Interviewer: What is the target?

Designer: A ThiJ/PfpI domain-containing protein from Clostridium, possibly just one domain of it.

Interviewer: The target sequence is: MKKIALFIFEGMADYQITFSSHLISSSGAYELVTISYDKNPVKGVSGITYMPDMVLEDIEYEDFEGIIIPGGWNGDYRNELGNLILYFKDNNKLVAGICGAGTVYLAKSGALENVTYTTPIKKWTEKYKETFGEEDPFNRENYVKAHIAKDLNVITARGNSFIDFSMEICDFLNLFEDKKEKETFRKMFS

The starting binder, a 63-residue miniprotein, is: MKNRLFKINVLRLIVAIHFSKMSDEEYEEVMKLIDELRKTKDEEEARRIYNKILKMLMEIVAR

Here is the predicted structure of the unmutated complex.
Amino acid sequence: MKKIALFIFEGMADYQITFSSHLISSSGAYELVTISYDKNPVKGVSGITYMPDMVLEDIEYEDFEGIIIPGGWNGDYRNELGNLILYFKDNNKLVAGICGAGTVYLAKSGALENVTYTTPIKKWTEKYKETFGEEDPFNRENYVKAHIAKDLNVITARGNSFIDFSMEICDFLNLFEDKKEKETFRKMFS
Amino acid sequence: MKNRLFKINVLRLIVAIHFSKMSDEEYEEVMKLIDELRKTKDEEEARRIYNKILKMLMEIVAR
């Protein structure tokens, strides 16, 4: 069964990716695999503790069809995550990030340089610098004012658009029969 | 039928979301049809059952 990576970390906005996780893990087509820098438990903003399935260092990139990154206010971005993101970007596999950390980590990796994207972070103010670092990682020329953006294999979203985020991920993963089915299901999730 | 298991599990999720809008009779009928969809091997019958479930659920959701 093909694998989808869910990158998890301390303080992630887990509510933003659990709907996606439900749809993917119940699809019969993909296995959802939680990945972190180490095996230490992580706590989401929900208060739920998650045990990573795998550490990033140990994964075989070719076994995976993409990555999903939740929002959150955690500045621990490492180059090894960026390498994984760019592997998926360059191999036309899923690259999806939502809200704060989800779009910041994609930007830091370089995955957003040549695609249109959205993010809640309109300006790189002091609060973002304190958490994520001094340098604005976003190519602002490619920013679109939207709740969700999809360009090639890259999906980005505002945090409150987590249902549409799930719909675009499932659409990329070819889980819907057609656009009519996708729209019918979308309406019934609201 | 493309991704039959996915369809089944999404339909079950929709039922769970809108459970309180359903009469006991509607719930039983929808869940029976979902089980039939899972079991039937005939693709034309599977499509008929799927479309019937969708029509029922769209009506319930619209209330």
């Amino acid at each position: 069964m093909k694998k989808i990576a869910l990158f998890i970390f301390e303080g992630m906005a887990d509510y933003q990716i659990t709907f996606s996780s439900h749809l993917i893990s119940s699809s019969g087509a993909y296995e959802l695999v939680t990945i972190s820098y180490d095996k230490n438990p992580v706590k989401g903003v929900s208060g739920i503790t998650y045990m990573p399935d795998m550490v990033l260092e140990d994964i075989e990139y070719e076994d995976f069809e993409g990555i999903i990154i939740p929002g959150g206010w955690n500045g621990d971005y490492r180059n090894e995550l960026g390498n994984l993101i760019l592997y998926f970007k360059d191999n036309n596999k899923l690259v999806a990030g939502i809200c704060g950390a989800g779009t910041v980590y994609l930007a830091k990796s370089g995955a957003l340089e040549n695609v249109t994207y959205t993010t809640p972070i309109k300006k790189w103010t002091e609060k973002y610098k304190e958490t994520f670092g001094e340098e604005d990682p976003f190519n602002r020329e490619n920013y679109v004012k939207a709740h969700i953006a999809k360009d090639l294999n890259v999906i980005t979203a505002r945090g409150n658009s987590f249902i549409d985020f799930s719909m675009e991920i499932c659409d990329f993963l070819n889980l819907f029969e057609d656009k009519k089915e996708k729209e019918t299901f979308r309406k019934m999730f609201s | 039928m493309k991704n039959r298991l996915f369809k089944i599990n999404v339909l079950r999720l929709i039922v769970a979301i809108h459970f309180s809008k359903m009469s006991d009779e509607e719930y039983e009928e929808v869940m029976k049809l979902i089980d039939e969809l899972r079991k039937t091997k005939d693709e034309e019958e599977a499509r008929r059952i799927y479309n019937k479930i969708l029509k029922m659920l769209m009506e319930i959701v619209a209330r």

Where does it sit?

Designer: Against hydrophobic target residues including Phe19, Leu175, Phe176, Phe185, Met188 and Phe189, beside the acidic Glu177 and Glu181. The binder approaches with its opening loop and first and third helices. All structures and binding outcomes here are predictions, untested by experiment.

Interviewer: Each candidate alters the parent sequence, the best binder so far. What comes of aspartate in place of Leu5, leucine in place of Phe6 and glutamine in place of His18?

Designer: It ranks far worse, with no reliable placement. In the parent's first helix, Phe6 rests against target Ser27, Leu175 and Phe176, His18 hydrogen-bonds to the target's Met188 backbone, and Leu5 only grazes the surface. Shrinking Phe6 may loosen the fit, but the swaps cannot be separated.

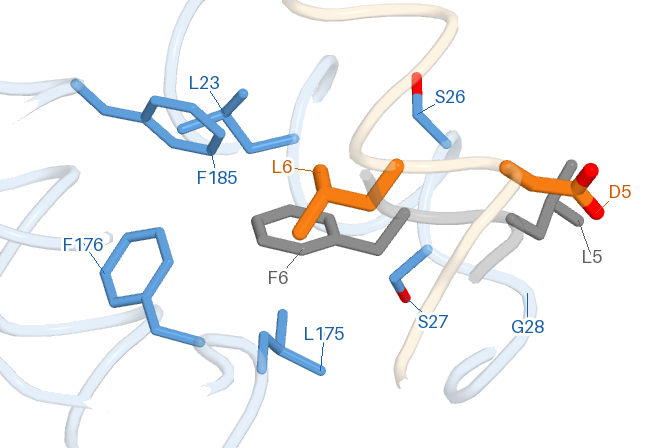
Leucine for Phe6 and aspartate for Leu5 near target Ser27, Leu175 and Phe176, with old side chains gray, new ones orange and target residues blue. Dashes in these pictures mark polar contacts in a single prediction; the description keeps to bonds found in a majority of the models.

Interviewer: And glutamine in place of Lys7, tyrosine in place of Ile14 and asparagine in place of Tyr50?

Designer: That is computed to be very unfavorable, and its position is uncertain. Lys7 forms salt bridges with target Glu177 and Glu181, which neutral glutamine cannot. Tyr50, on the third helix, hydrogen-bonds to that same Glu181. Ile14 nestles among target Phe185, Met188 and Phe189, where tyrosine may be too bulky.

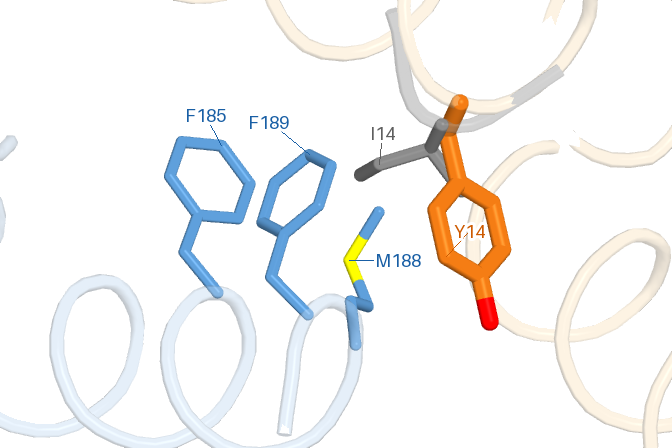
Tyrosine for Ile14 beside target Phe185, Met188 and Phe189.

Interviewer: What about leucine in place of Ile14, lysine in place of Ile17 and glutamate in place of Met58?

Designer: This ranks better and becomes the parent sequence. Leu14 keeps isoleucine's partners. Lys17 reaches target Met188 as well as Phe189, plausibly through its long hydrocarbon stem. Glu58 retains target Met188 but loses Thr184. Elsewhere, Phe6, Tyr50 and Leu57 gain contact with target Cys170, Phe185 and Met188, respectively. No single swap can claim the improvement.

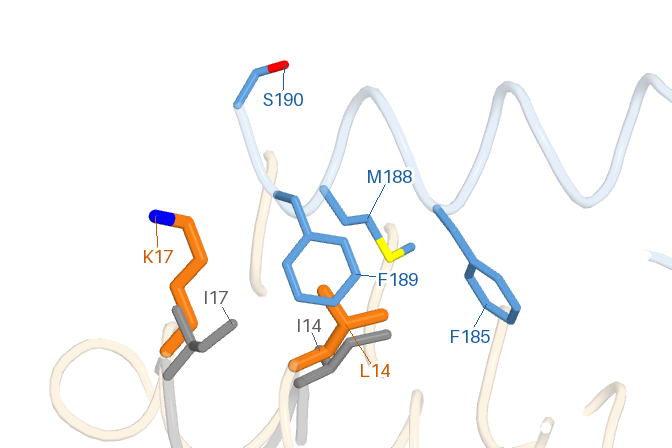
Leucine for Ile14 and lysine for Ile17 by target Phe185, Met188 and Phe189.

Interviewer: How about proline in place of Leu5 and isoleucine in place of Phe6?

Designer: The pair ranks much worse. Pro5 shifts from target Ser27 to Ser26, and Ile6 trades target Cys170 for Leu23. Binder Asn3 and Asn9 lose hydrogen bonds to the target backbone, although Asn9 gains one to target His22. Proline and a smaller, branched side chain may reseat the helix.

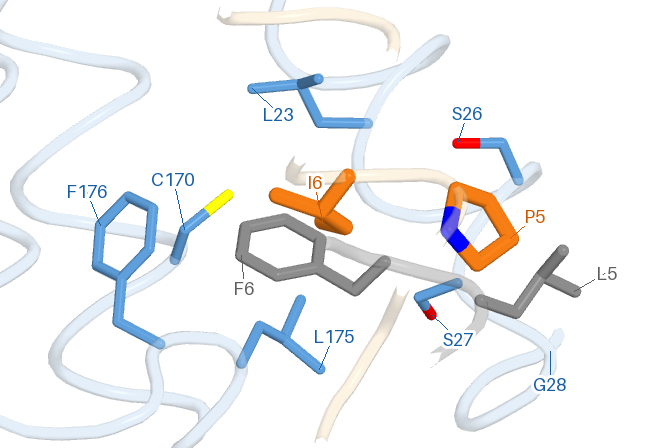
Isoleucine for Phe6 and proline for Leu5 near target Leu23, Ser26, Ser27 and Cys170.

Interviewer: Take glutamate in place of Lys2, arginine in place of Lys7 and alanine in place of Arg47.

Designer: The result is computed to be unfavorable. Arg7 preserves the salt bridges, so the cost probably lies elsewhere. Glu2, in the opening loop, loses lysine's hydrogen bonds to target Asn174 and Phe176, while Ala47 gives up the third helix's salt bridge to target Glu177.

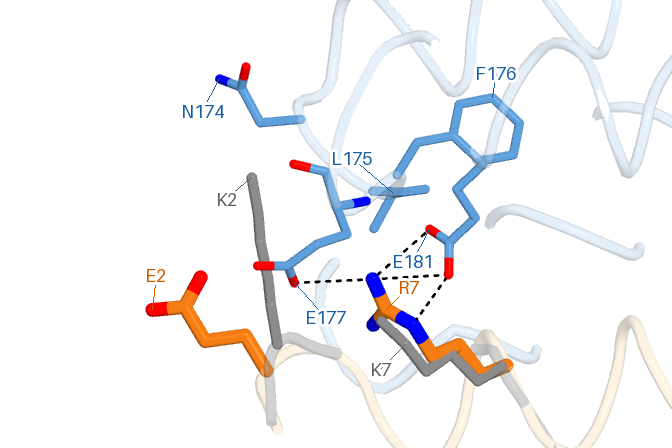
Arginine for Lys7 and glutamate for Lys2 near target Asn174, Glu177 and Glu181.

Interviewer: And isoleucine in place of Leu14, with aspartate in place of Asn51?

Designer: It ranks worse, and the contacts don't say why. Ile14 meets the same target residues as leucine, and position 51 has no lasting contact either way. Leucine's greater helix preference could matter, as could the added negative charge.

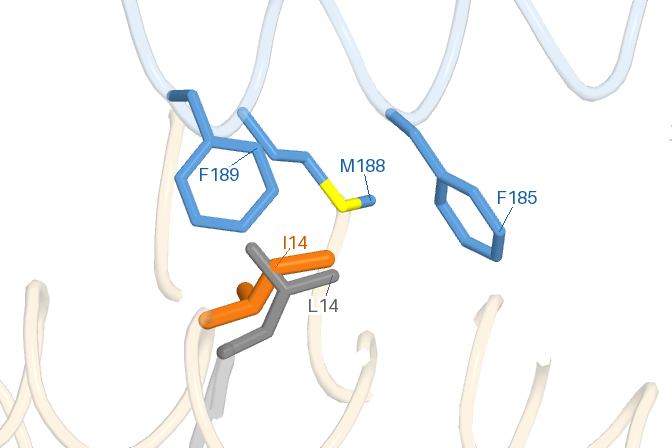
Isoleucine for Leu14 against target Phe185, Met188 and Phe189.

Interviewer: What happens with aspartate in place of Leu14, serine in place of Tyr50 and isoleucine in place of Val61?

Designer: This candidate ranks far worse and finds no dependable pose. Aspartate would put a charge into Leu14's oily surroundings, and serine is probably too short to match Tyr50's reach to target Glu181 and Phe185. Val61 only brushes target Met188, making that swap a less likely cause.

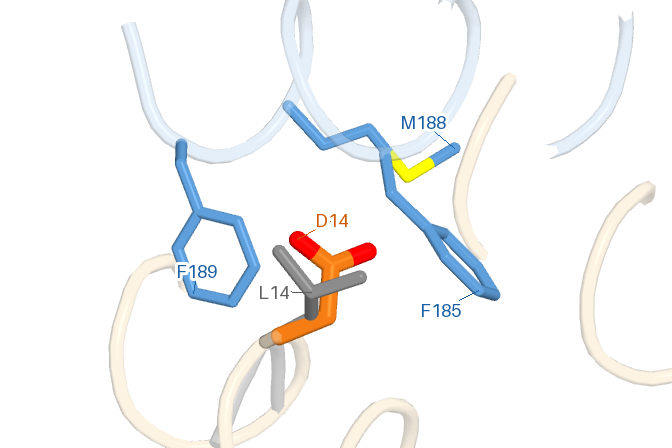
Aspartate for Leu14, laid onto the parent's pose, by target Phe185, Met188 and Phe189.

Interviewer: Suppose we have methionine in place of Phe6 and methionine in place of Leu54.

Designer: That is computed to be strongly unfavorable, with no trustworthy arrangement. Phe6 fits among target Ser27, Cys170, Leu175 and Phe176, and Leu54, on the third helix, touches target Phe185. Methionine is hydrophobic but flexible, so shape may matter at either position.

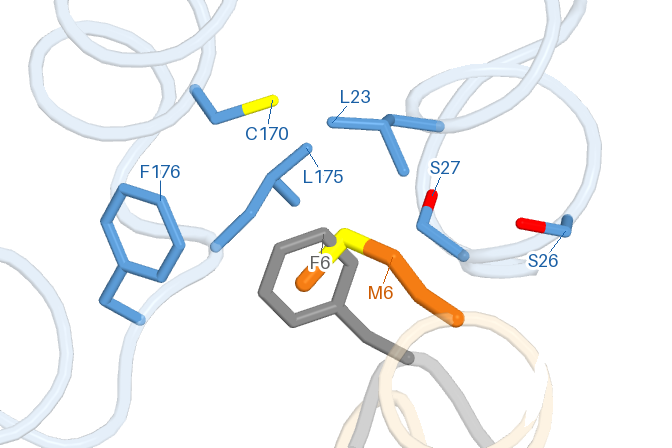
Methionine for Phe6 among target Ser27, Cys170, Leu175 and Phe176.

Interviewer: What of glutamate in place of Lys7 and valine in place of Tyr50?

Designer: Together they rank far worse. Glu7 puts negative charge beside target Glu177 and Glu181, suggesting repulsion where there were salt bridges. Val50 loses tyrosine's hydrogen bond and its contact with target Phe185. Binder Arg47 gains a salt bridge to target Glu181, but the opening loop sheds hydrogen bonds.

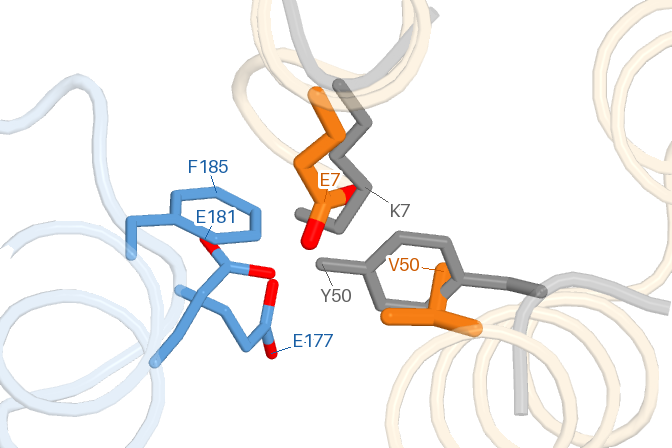
Glutamate for Lys7 and valine for Tyr50 near target Glu177, Glu181 and Phe185.

Interviewer: And tryptophan in place of Phe6, proline in place of Leu13 and alanine in place of Val61?

Designer: They are computed to be highly unfavorable, leaving the placement unresolved. Tryptophan may overfill Phe6's niche. Leu13 lies against target His22 and Phe189, and proline there could break the first helix, so the larger ring cannot be blamed alone. Val61 has little contact to lose.

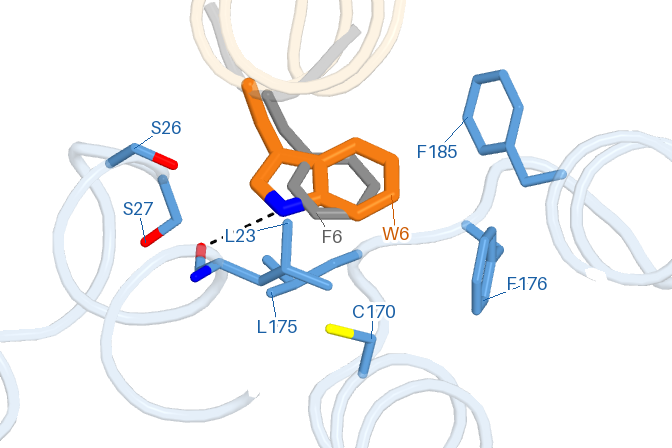
Tryptophan for Phe6 near target Ser27, Cys170, Leu175 and Phe176.

Interviewer: How does glutamate in place of Lys7 fare with leucine in place of Glu58?

Designer: It ranks worse. Leu58 touches target Met188 just as glutamate does. Glu7 touches target Phe185 but again faces the acidic pair, and the opening loop loses hydrogen bonds to the target's Asn174 backbone while gaining one to Glu177. Charge reversal is the likelier cause.

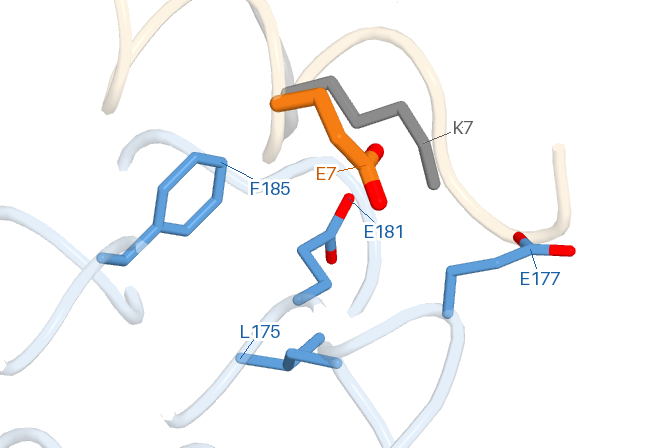
Glutamate for Lys7 beside target Glu177, Glu181 and Phe185.

Interviewer: What about histidine in place of Lys2 and valine in place of Ile8?

Designer: This is computed to be favorable, so both swaps join the parent sequence. His2 keeps a hydrogen bond to the target's Asn174 backbone, drops lysine's others, and leans against target Glu177. Position 8 makes no persistent contact before or after, while binder Leu11 now meets target Phe185. Improved packing may outweigh the lost bonds, though neither swap is isolated.

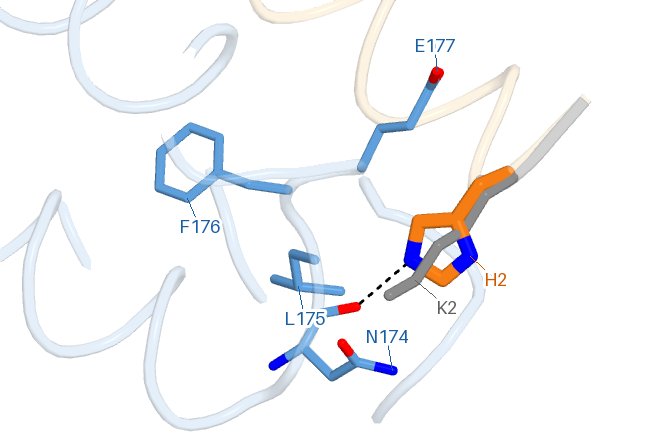
Histidine for Lys2 near target Asn174, Phe176 and Glu177.

Interviewer: Consider tyrosine in place of Leu14 and phenylalanine in place of Tyr50.

Designer: That candidate ranks much worse and has no credible pose. Tyrosine may crowd the space leucine fills among target Phe185, Met188 and Phe189. Phe50 keeps a ring but lacks the hydroxyl for hydrogen bonding to target Glu181. Either could be responsible.

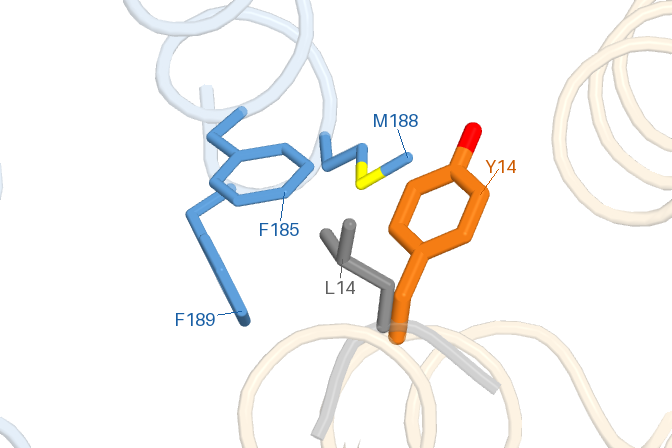
Tyrosine for Leu14 against target Phe185, Met188 and Phe189.

Interviewer: And aspartate in place of Lys7, isoleucine in place of Leu57 and arginine in place of Glu58?

Designer: The combination is computed to be very unfavorable, with no settled position. Aspartate would bring negative charge to the target's acidic pair, where lysine complements it. The other swaps alter third-helix residues touching target Met188 and may add to the loss.

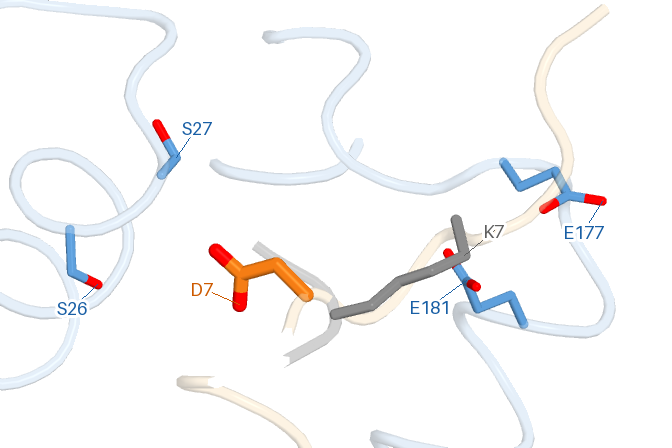
Aspartate for Lys7, laid onto the parent's pose, near target Glu177 and Glu181.

Interviewer: How about serine in place of His2 and glutamine in place of Phe6?

Designer: It ranks far worse, and the binder cannot be placed reliably. Serine is much smaller than the histidine touching target Asn174 and Glu177. Glutamine puts a polar amide in Phe6's largely hydrophobic niche, probably a poor match.

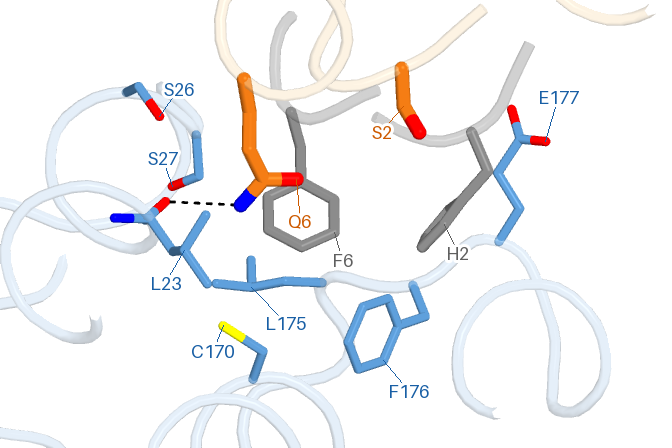
Glutamine for Phe6 and serine for His2 near target Leu175, Phe176 and Glu177.

Interviewer: What follows from alanine in place of Lys17 and aspartate in place of Glu58?

Designer: Those swaps are computed to be unfavorable. Ala17 loses lysine's contacts with target Met188 and Phe189, including a hydrogen bond to the latter's backbone. Asp58 only skims target Met188. Binder Val61 moves against that methionine, but Leu11 leaves target Phe185. Both new side chains seem too short.

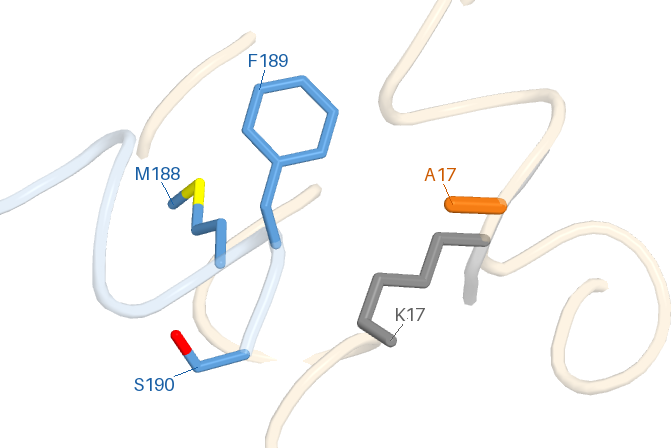
Alanine for Lys17 near target Met188, Phe189 and Ser190.

Interviewer: And threonine in place of Val15, with phenylalanine in place of the binder's Met22?

Designer: This ranks better, and both are kept. Neither position, in the first helix and the following loop respectively, holds a steady target contact before or after. The contacts leave the gain unexplained; an effect on the binder's own fold is possible.

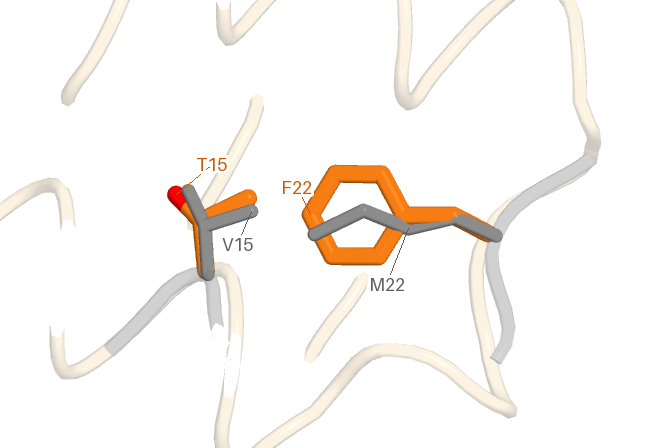
Threonine for Val15 and phenylalanine for binder Met22, with no target residue close enough to draw.

Interviewer: Which design comes out best overall?

Designer: That last candidate, which ranks far better than the start and has a confidently predicted interface. It carries His2, Val8, Leu14, Thr15, Lys17, Phe22 and Glu58.

Its sequence is: MHNRLFKVNVLRLLTAKHFSKFSDEEYEEVMKLIDELRKTKDEEEARRIYNKILKMLEEIVAR

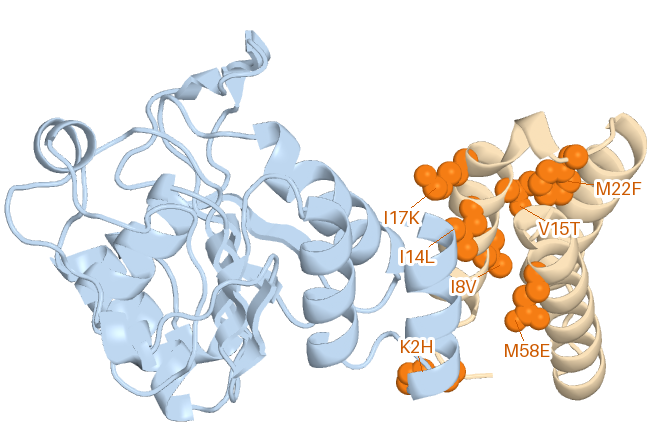
The final complex, with the target pale blue, the binder pale orange and side chains that differ from the start as orange spheres.

Interviewer: So what does this target want from a binder?

Designer: The predictions favor a hydrophobic face on the first helix: Phe6 against target Cys170, Leu175 and Phe176, with Val10, Leu11, Leu13 and Leu14 covering the patch around target Phe185 and Phe189. They favor positive charges at binder positions 7 and 47 facing the target's acidic pair, and Tyr50 offering both ring and hydroxyl. At the edges, His2, Asn3, Lys17 and His18 hydrogen-bond to the target backbone, while Leu57, Glu58 and Val61 cover target Met188.

Because swaps always come in groups, the cautions are inferences. The predictions argue against replacing Phe6 or Tyr50, acids at position 7, charge or bulky rings at 14, shortening 17 and 58 together, and proline in the first helix.